Researcher: The target is a bacterial POTRA domain-containing protein, possibly just one domain of it, and the binder is a helical minibinder of 88 residues.

The target sequence is MFKGLLESESLLNLDILSELEIIGSHQEFFPEQKTKIVTVNKLKISDQKIKLVIDLISKKYIKPEWYALFWDNKIVYVVFEDTIFKLKNTNPWDLSEIKLLTKYATSNGILKKHIDEMRLTMINFDSPRANNSLTNR

The starting binder is GMREVIRKFERFHRLINEGENGRAADVLESIEGDVLEMLKTARGQEKENLETTLEFTRFLQRTLAALDFESIEANIERFIDWAKRLVN

In silico complex, binder last:
């Protein structure tokens, strides 16, 4: 079973959300971004569906310079337009894996702090405040 | 000015934490009034900052009306910190 974080505003088309199990949703206000209001959707996705879902998001739905985050106990998927990073879910992260992810994300407009805080974001998934570190738009 | 608006956002937050939702809504209306008055003469960056503050105030009004305390709590401290940087 995978947990997922997907922001509505990251999507070219919202239709995919009606096909996903959303277990929670809330809004974030970012005063310094062009997109000031972001709707954070918390998802639950079966092991059997995860690869289909992340491929679909990456290839057809997610906007450039946004990303989505999906994980279980063993694997973290970081999903960008046309690119998916797969990391071992270890603490600390594998150094080569996190270095490559960080370089790619920052080259694509994502603040380094969002990658640095990725573990905290995942831990706080069940918290009312586990939400705003995926984007800096 | 903006320092007083910030103090009102802090009061709003305290009232929400105390469960005083009606009083919290009154504070948001007071903030809205102050910001709209300041906007009458604001220019440039100050105007943009006040427009953002108005947008946030209205965001909080909608989220409080919907009893969406998760969205209020997720955002209030981040916004106050941003606003404090404007008056440094």
């Amino acid at each position: 079973m995978f947990k997922g974080l997907l922001e509505s505003e990251s999507l070219l088309n919202l239709d995919i959300l009606s096909e996903l199990e959303i277990i929670g949703s809330h809004q974030e206000f970012f005063p310094e971004q062009k997109t000031k209001i972001v709707t954070v959707n918390k998802l639950k996705i079966s092991d059997q569906k995860i690869k289909l879902v992340i491929d679909l998001i990456s290839k057809k739905y997610i906007k450039p310079e946004w990303y989505a985050l999906f994980w279980d106990n063993k694997i973290v998927y970081v999903v960008f337009e046309d690119t998916i990073f797969k990391l071992k879910n270890t603490n600390p992260w594998d150094l080569s894996e996190i270095k490559l992810l960080t370089k790619y994300a920052t080259s694509n407009g994502i603040l380094k702090k969002h990658i640095d805080e990725m573990r905290l974001t995942m831990i706080n998934f069940d918290s009312p405040r586990a939400n705003n570190s995926l984007t800096n738009r | 000015g903006m320092r007083e608006v910030i103090r009102k956002f802090e009061r709003f937050h305290r009232l929400i934490n105390e469960g005083e939702n009606g009083r919290a809504a009154d504070v948001l209306e007071s903030i809205e009034g102050d910001v709209l008055e300041m906007l009458k003469t604001a220019r440039g960056q100050e105007k943009e900052n006040l427009e953002t503050t108005l947008e946030f105030t209205r965001f909080l009004q909608r989220t409080l009306a919907a009893l969406d305390f998760e969205s209020i709590e997720a955002n209030i401290e981040r916004f106050i910190d941003w606003a404090k940087r404007l008056v440094n």

Where do they meet?

Modeller: The binder's third and fourth helices lie against a target strand and the loop after it, from His26 to Glu32, with Phe29 in the middle. All structures and binding effects here are computed, not measured, and may be mistaken.

Researcher: Binder Asn75, in helix 4, hydrogen-bonds to the backbone of target Gln27 and Phe29 and rests against Glu28 and Phe29. What does asparagine 75 to valine do?

Modeller: Predicted binding is greatly reduced, and the mutant cannot be placed reliably on the target. Valine's branched side chain offers no hydrogen bonds and may fit poorly so near the strand.

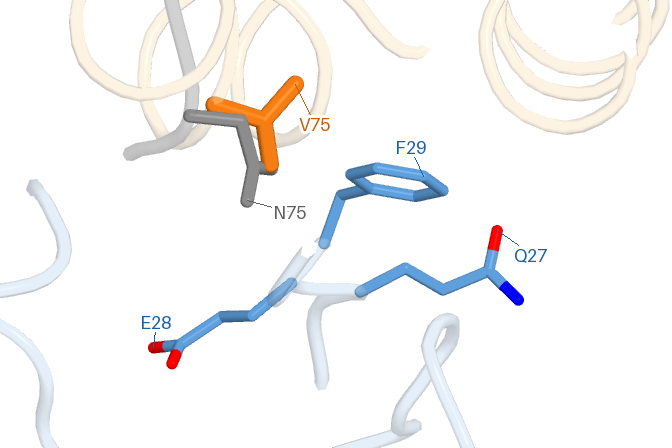
Asparagine 75 to valine beside target Gln27, Glu28 and Phe29, with the old side chain gray, the new one orange and target residues blue. Each close-up shows one of several predicted models, with close polar atoms joined by dashes; only those that persist from model to model count as bonds in the text.

Researcher: In the same helix, binder Glu77 only grazes target Arg129. What about glutamate 77 to tyrosine?

Modeller: The edit is predicted to be tolerated. The tyrosine finds no lasting partner, so this position seems peripheral.

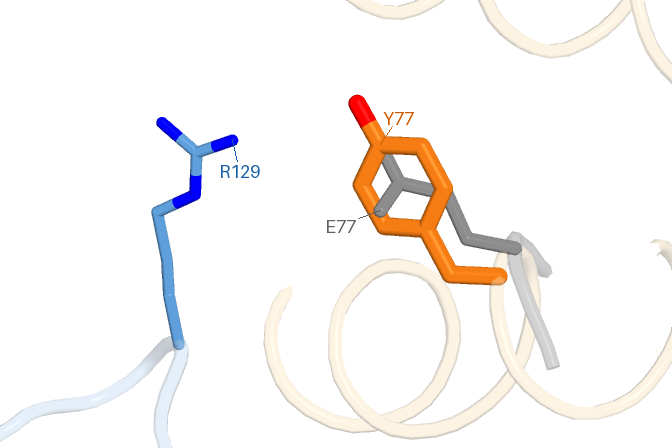
Glutamate 77 to tyrosine near target Arg129.

Researcher: Binder Arg78 forms a salt bridge with target Glu28, bonds to the Phe29 backbone and touches Phe30, while binder Arg85 pairs with target Glu32. What if we combine arginine 78 to glutamate with arginine 85 to methionine?

Modeller: Predicted binding is essentially unchanged. Neither new residue holds on to the target, though binder Ser71 gains contact with target Gln27. The salt bridges look dispensable here, perhaps because water competes for exposed charges.

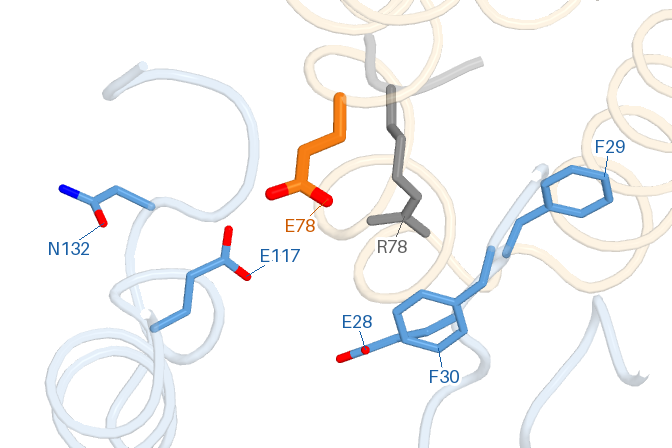
Arginine 78 to glutamate near target Glu28, Phe29 and Phe30.

Researcher: Binder Glu73, also in helix 4, has a salt bridge to target Arg129. How does glutamate 73 to isoleucine fare?

Modeller: The modelled interface is about as good as before. Isoleucine loses that contact, while binder Arg78 picks up a hydrogen bond to target Asn131, which may compensate. None of the edits so far is kept.

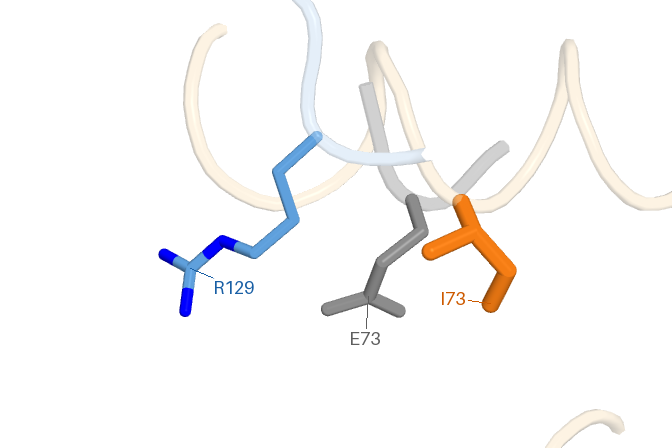
Glutamate 73 to isoleucine near target Arg129.

Researcher: Back at binder Asn75, with its bonds to the target strand, what about asparagine 75 to glycine?

Modeller: Predicted binding is improved, and this mutant becomes the parent sequence. Glycine only brushes target Phe29, but binder Ser71, Ala74 and Arg78 gain contacts with target Gln27, Glu28 and Pro31, respectively. Removing the side chain probably lets the helix settle against the strand.

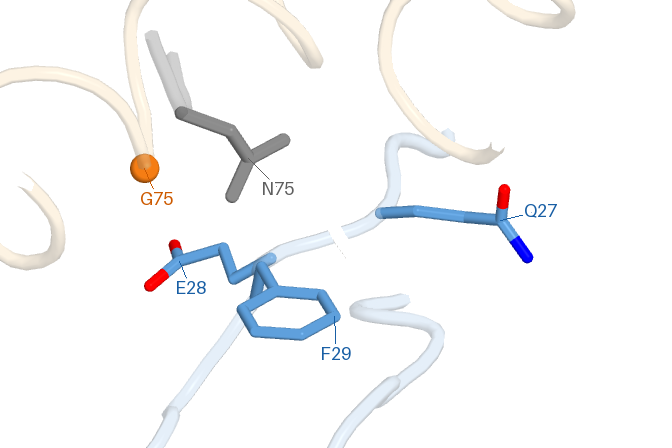
Asparagine 75 to glycine beside target Gln27, Glu28 and Phe29.

Researcher: Binder Glu55, in helix 3, leans on target Phe29, and binder Glu77 now has no stable partner. What follows from glutamate 55 to alanine plus glutamate 77 to aspartate?

Modeller: The pair is predicted to be tolerated, and the parent sequence stands. Alanine still reaches target Phe29 and aspartate stays free, suggesting neither long side chain is needed.

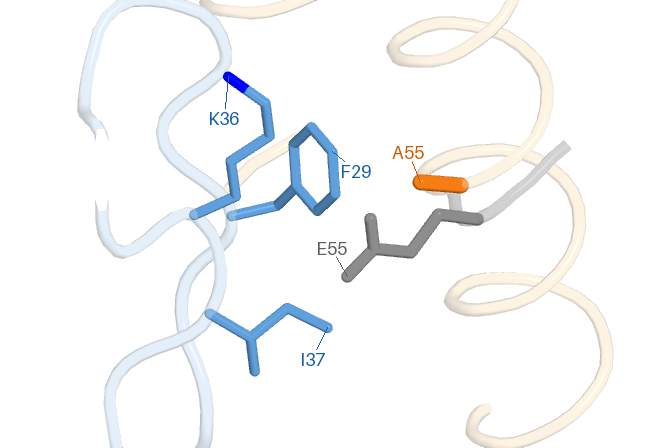
Glutamate 55 to alanine near target Phe29, Lys36 and Ile37.

Researcher: In the parent sequence, binder Glu73 rests against target Arg129. And glutamate 73 to tyrosine?

Modeller: The modelled interface improves, and the edit is carried forward. Tyrosine hydrogen-bonds to target Arg129 and lies against both it and Asn132. New hydrogen bonds also link binder Asn17 to target Arg129, and binder Asn21 and the Ile16 backbone to target Asn132. The broad ring with its polar tip may steady this target loop against the binder's first two helices.

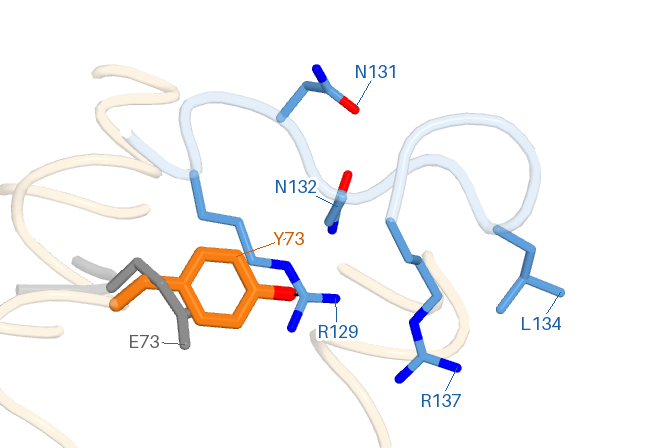
Glutamate 73 to tyrosine near target Arg129, Asn131 and Asn132.

Researcher: Binder Asn17, in helix 1, now hydrogen-bonds to target Arg129. What does asparagine 17 to aspartate give?

Modeller: It is predicted to be damaging, so it is dropped. Aspartate makes a salt bridge with target Arg129, but binder Ile16, Asn21 and Phe69 all lose target Asn132. The charge pair may pull the loop out of position.

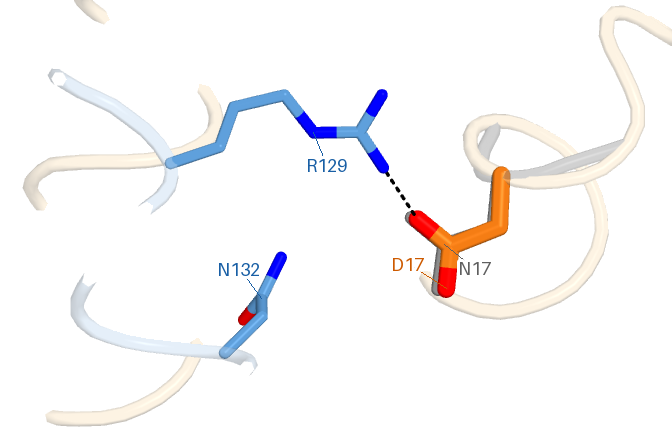
Asparagine 17 to aspartate near target Arg129 and Asn132, with the old binder laid onto the new pose.

Researcher: Binder Arg62, in helix 3, skims target Ile37, as binder Gly75 does target Phe29. What about arginine 62 to glutamate with glycine 75 to serine?

Modeller: Predicted binding is improved, and both edits enter the parent sequence. Glutamate has no persistent target contact, while serine sits against target Phe29 and hydrogen-bonds to its backbone. Serine plausibly supplies a bond without crowding, but the two edits cannot be credited separately.

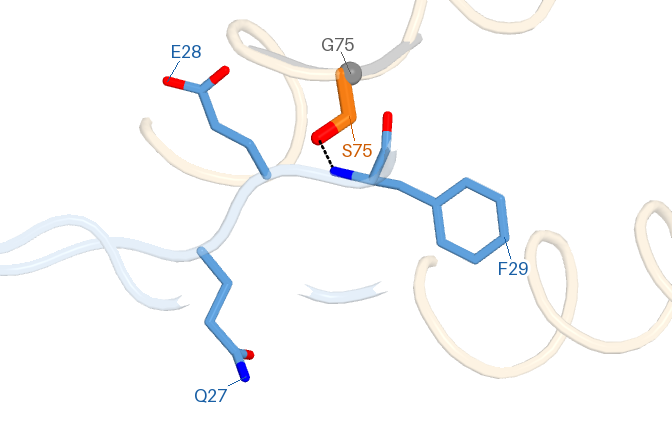
Glycine 75 to serine beside target Gln27, Glu28 and Phe29.

Researcher: Binder Glu70, in helix 4, hydrogen-bonds to target His26, pairs with Lys42 and touches Pro128 and Ala130. What happens with glutamate 70 to valine?

Modeller: The modelled interface deteriorates, and glutamate stays. Valine only touches target His26, and the bonds from binder Ile16 and Asn21 to target Asn132 disappear. Glutamate's reach and charge probably help it bridge the target's strands and loop.

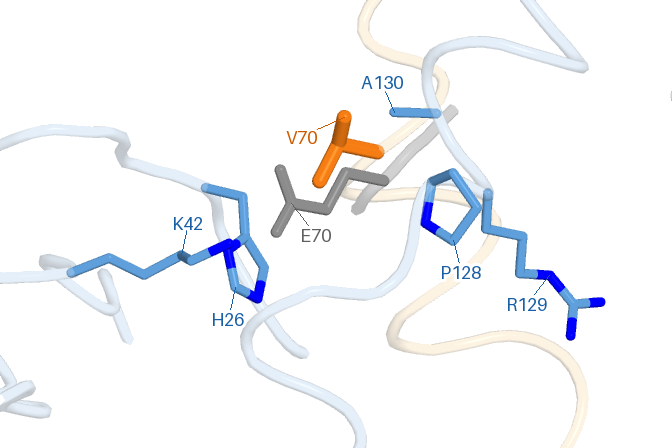
Glutamate 70 to valine among target His26, Lys42, Pro128 and Ala130.

Researcher: Binder Phe59, in helix 3, nestles against target Gln27, Phe29 and Ile37. How about phenylalanine 59 to tyrosine?

Modeller: Predicted binding is unchanged, so phenylalanine remains. Tyrosine keeps those contacts and adds a hydrogen bond to the target Gln27 backbone, which may only repay the cost of taking its hydroxyl out of water.

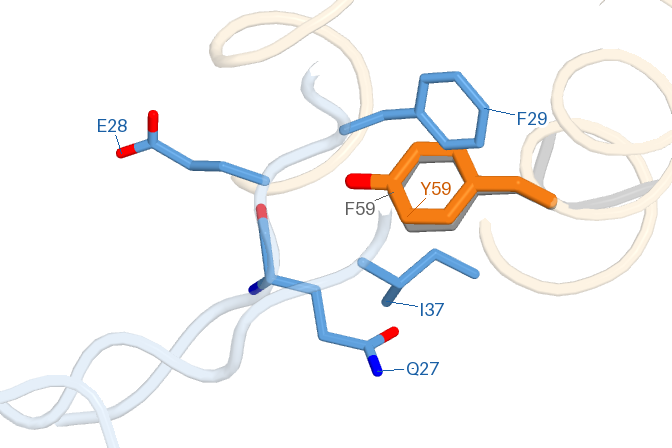
Phenylalanine 59 to tyrosine beside target Gln27, Phe29 and Ile37.

Researcher: Binder Phe69, in helix 4, lies along target Ala130, Asn131 and Asn132. Binder Arg78 bonds to target Glu28 and Phe29 and touches Phe30 and Pro31. What of phenylalanine 69 to tryptophan with arginine 78 to methionine?

Modeller: Together they are predicted to be damaging, and neither is kept. Methionine retains only target Phe30 and Pro31, tryptophan misses Asn132, and binder Ile16, Asn17 and Asn21 lose their bonds to the loop. The larger ring may displace that loop, though either edit could be responsible.

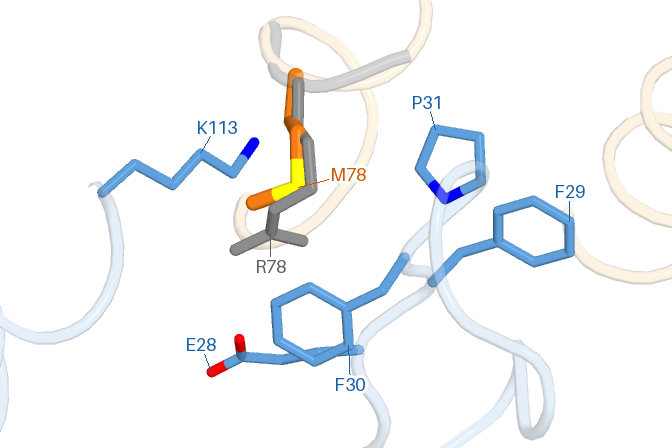
Arginine 78 to methionine near target Glu28, Phe29, Phe30 and Pro31.

Researcher: Binder Glu55 still touches target Phe29. What does glutamate 55 to methionine do?

Modeller: Predicted binding holds level, and the parent sequence stands. Methionine reaches target Lys36 as well as Phe29, but the extra contact apparently adds little.

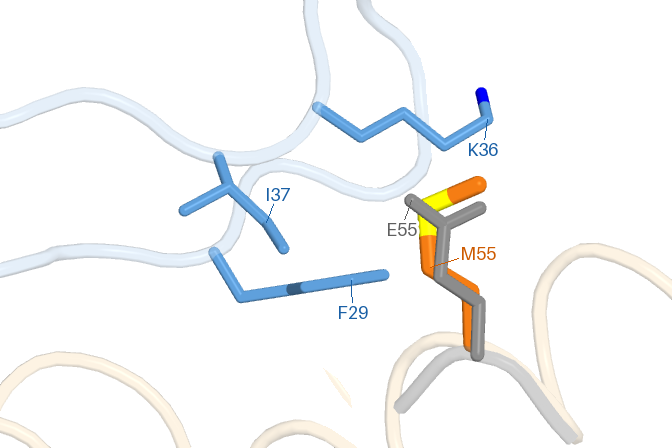
Glutamate 55 to methionine near target Phe29, Lys36 and Ile37.

Researcher: Binder Glu20 sits in a loop with no regular partner. What if glutamate 20 to asparagine accompanies glutamate 55 to proline, beside target Phe29?

Modeller: The pair is predicted to be tolerated, but is not adopted. Asparagine stays free and proline still meets target Phe29. Proline usually strains a helix, and the contacts don't explain why it costs nothing evident here.

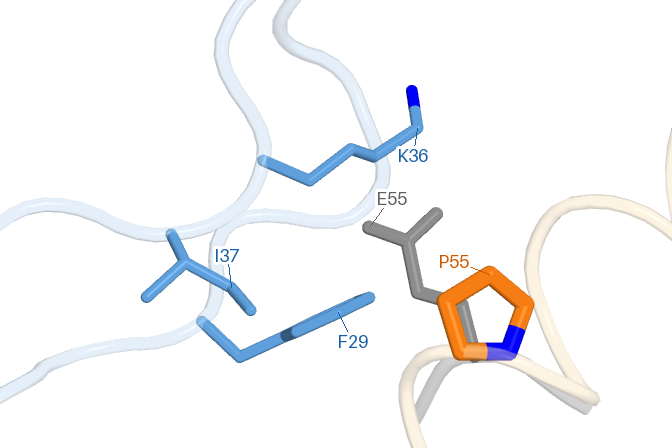
Glutamate 55 to proline near target Phe29, Lys36 and Ile37.

Researcher: Binder Gly19, in that loop, lightly touches target Asn132, and binder Ala74, in helix 4, abuts target Glu28. What about glycine 19 to arginine with alanine 74 to leucine?

Modeller: The modelled interface deteriorates sharply, and both are discarded. Arginine finds no firm partner. Leucine touches target His26 and Glu28, and binder Phe59 gains Glu28, but binder Ile16, Asn17 and Asn21 lose their loop bonds. Added bulk at either position may shift the fit.

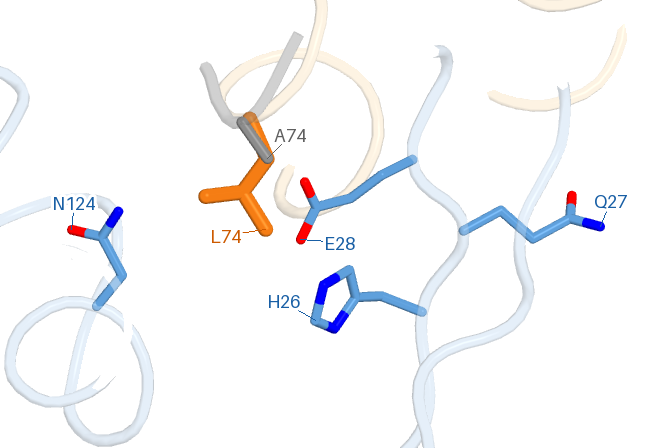
Alanine 74 to leucine beside target His26, Gln27 and Glu28.

Researcher: And glutamate 20 to aspartate alone, where the binder has no lasting target contact?

Modeller: Predicted binding is unchanged, as is the parent sequence. The shorter acid also stays unengaged, probably facing water.

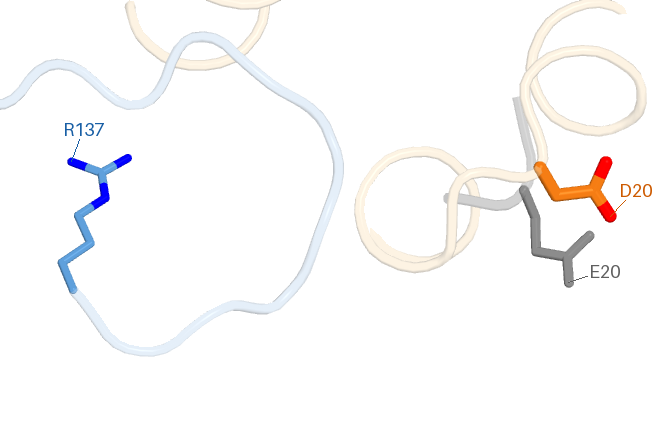
Glutamate 20 to aspartate, shown with target Arg137.

Researcher: Binder Tyr73 bonds to target Arg129 and lies against it and Asn132. How does tyrosine 73 to arginine fare?

Modeller: Predicted binding is reduced, so tyrosine is retained. Arginine touches only target Pro128, and the loop bonds from binder Ile16, Asn17 and Asn21 vanish. Losing the ring and placing a positive charge near target Arg129 may both contribute.

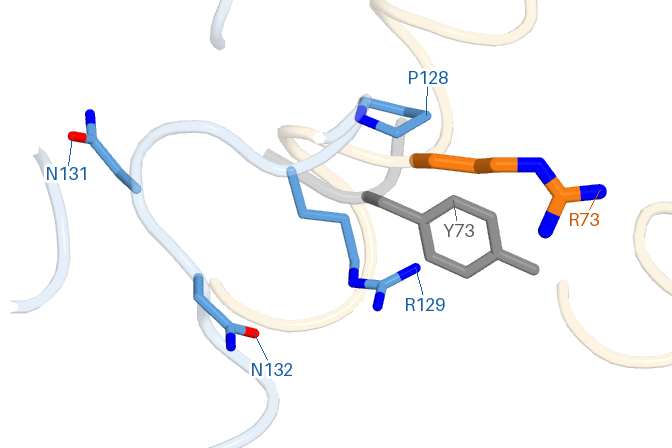
Tyrosine 73 to arginine near target Pro128, Arg129 and Asn132.

Researcher: In helix 4, binder Phe79 covers target Phe29 and Pro31, and binder Trp82 covers target Pro31 and Glu32. What about phenylalanine 79 to leucine with tryptophan 82 to leucine?

Modeller: This mutant is predicted to be severely damaging and is set aside. The leucines reach the same partners and binder Tyr73 gains target Ala130, yet binder Ile16, Asn17 and Asn21 again lose their loop bonds. Flat rings probably fit around target Pro31 better, though their individual shares are unknown.

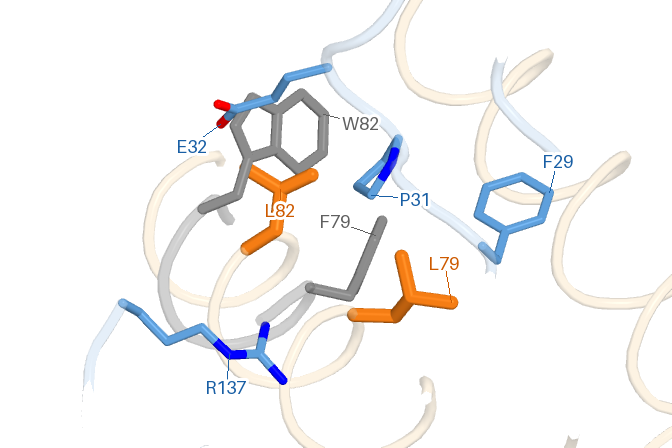
Phenylalanine 79 to leucine and tryptophan 82 to leucine near target Phe29, Pro31 and Glu32.

Researcher: Binder Ser75 touches target Phe29 and bonds to its backbone. What does serine 75 to asparagine, the starting residue, do?

Modeller: Predicted binding is greatly reduced, and serine stays. Asparagine regains its backbone bonds to target Gln27 and Phe29, but binder Ile16 and Asn21 lose target Asn132, and binder Phe69 loses target Asn131. Like valine, it seems too large here, and its local bonds apparently come at the expense of the wider fit.

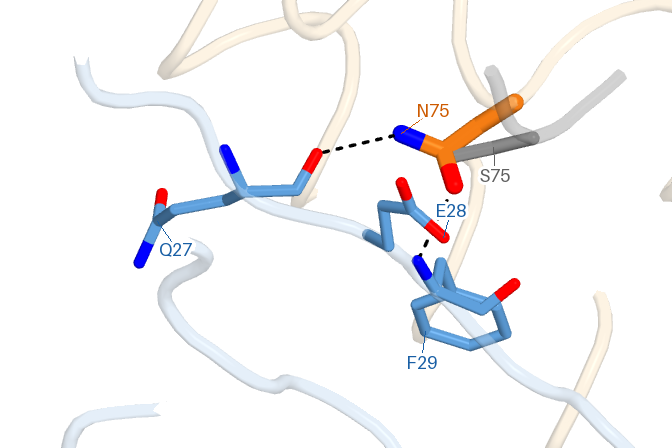
Serine 75 to asparagine beside target Gln27, Glu28 and Phe29.

Researcher: Which design is best overall?

Modeller: The one carrying arginine 62 to glutamate, glutamate 73 to tyrosine and asparagine 75 to serine. Its predicted binding is greatly improved over the start, and its interface is modelled with confidence.

Its sequence is GMREVIRKFERFHRLINEGENGRAADVLESIEGDVLEMLKTARGQEKENLETTLEFTRFLQETLAALDFESIYASIERFIDWAKRLVN

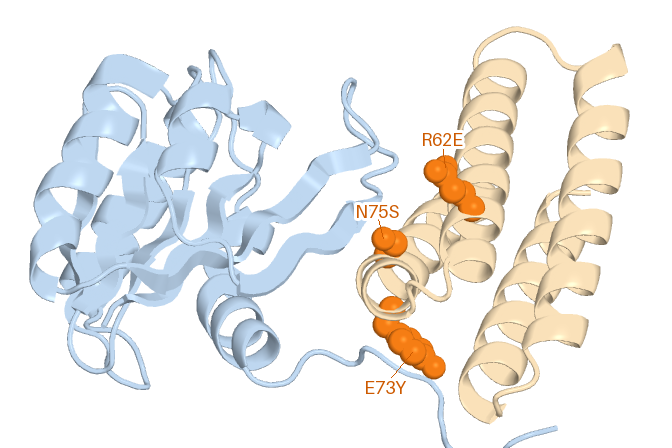
The final complex, with the target pale blue, the binder pale orange and side chains that differ from the start as orange spheres.

Researcher: What does this target want from a binder?

Modeller: The predictions favor aromatic side chains at binder positions 56, 59, 79 and 82, around target Phe29 and Pro31, and a very small residue at binder position 75, against the strand. They favor glutamate at binder position 70 for target His26 and Lys42. For the target loop from Arg129 to Asn132, they favor binder Tyr73, supported by Phe69, the Ile16 backbone and neutral Asn17 and Asn21.

Binder positions 20, 55 and 77 appear permissive. The predictions argue against valine or asparagine at 75, valine at 70, arginine at 73, aspartate at 17, and replacing both rings at 79 and 82 with leucine. They also disfavor adding bulk at 19 and 74 together, or combining tryptophan at 69 with methionine at 78. An extra local bond tends to help only if the binder still holds both the strand and the loop.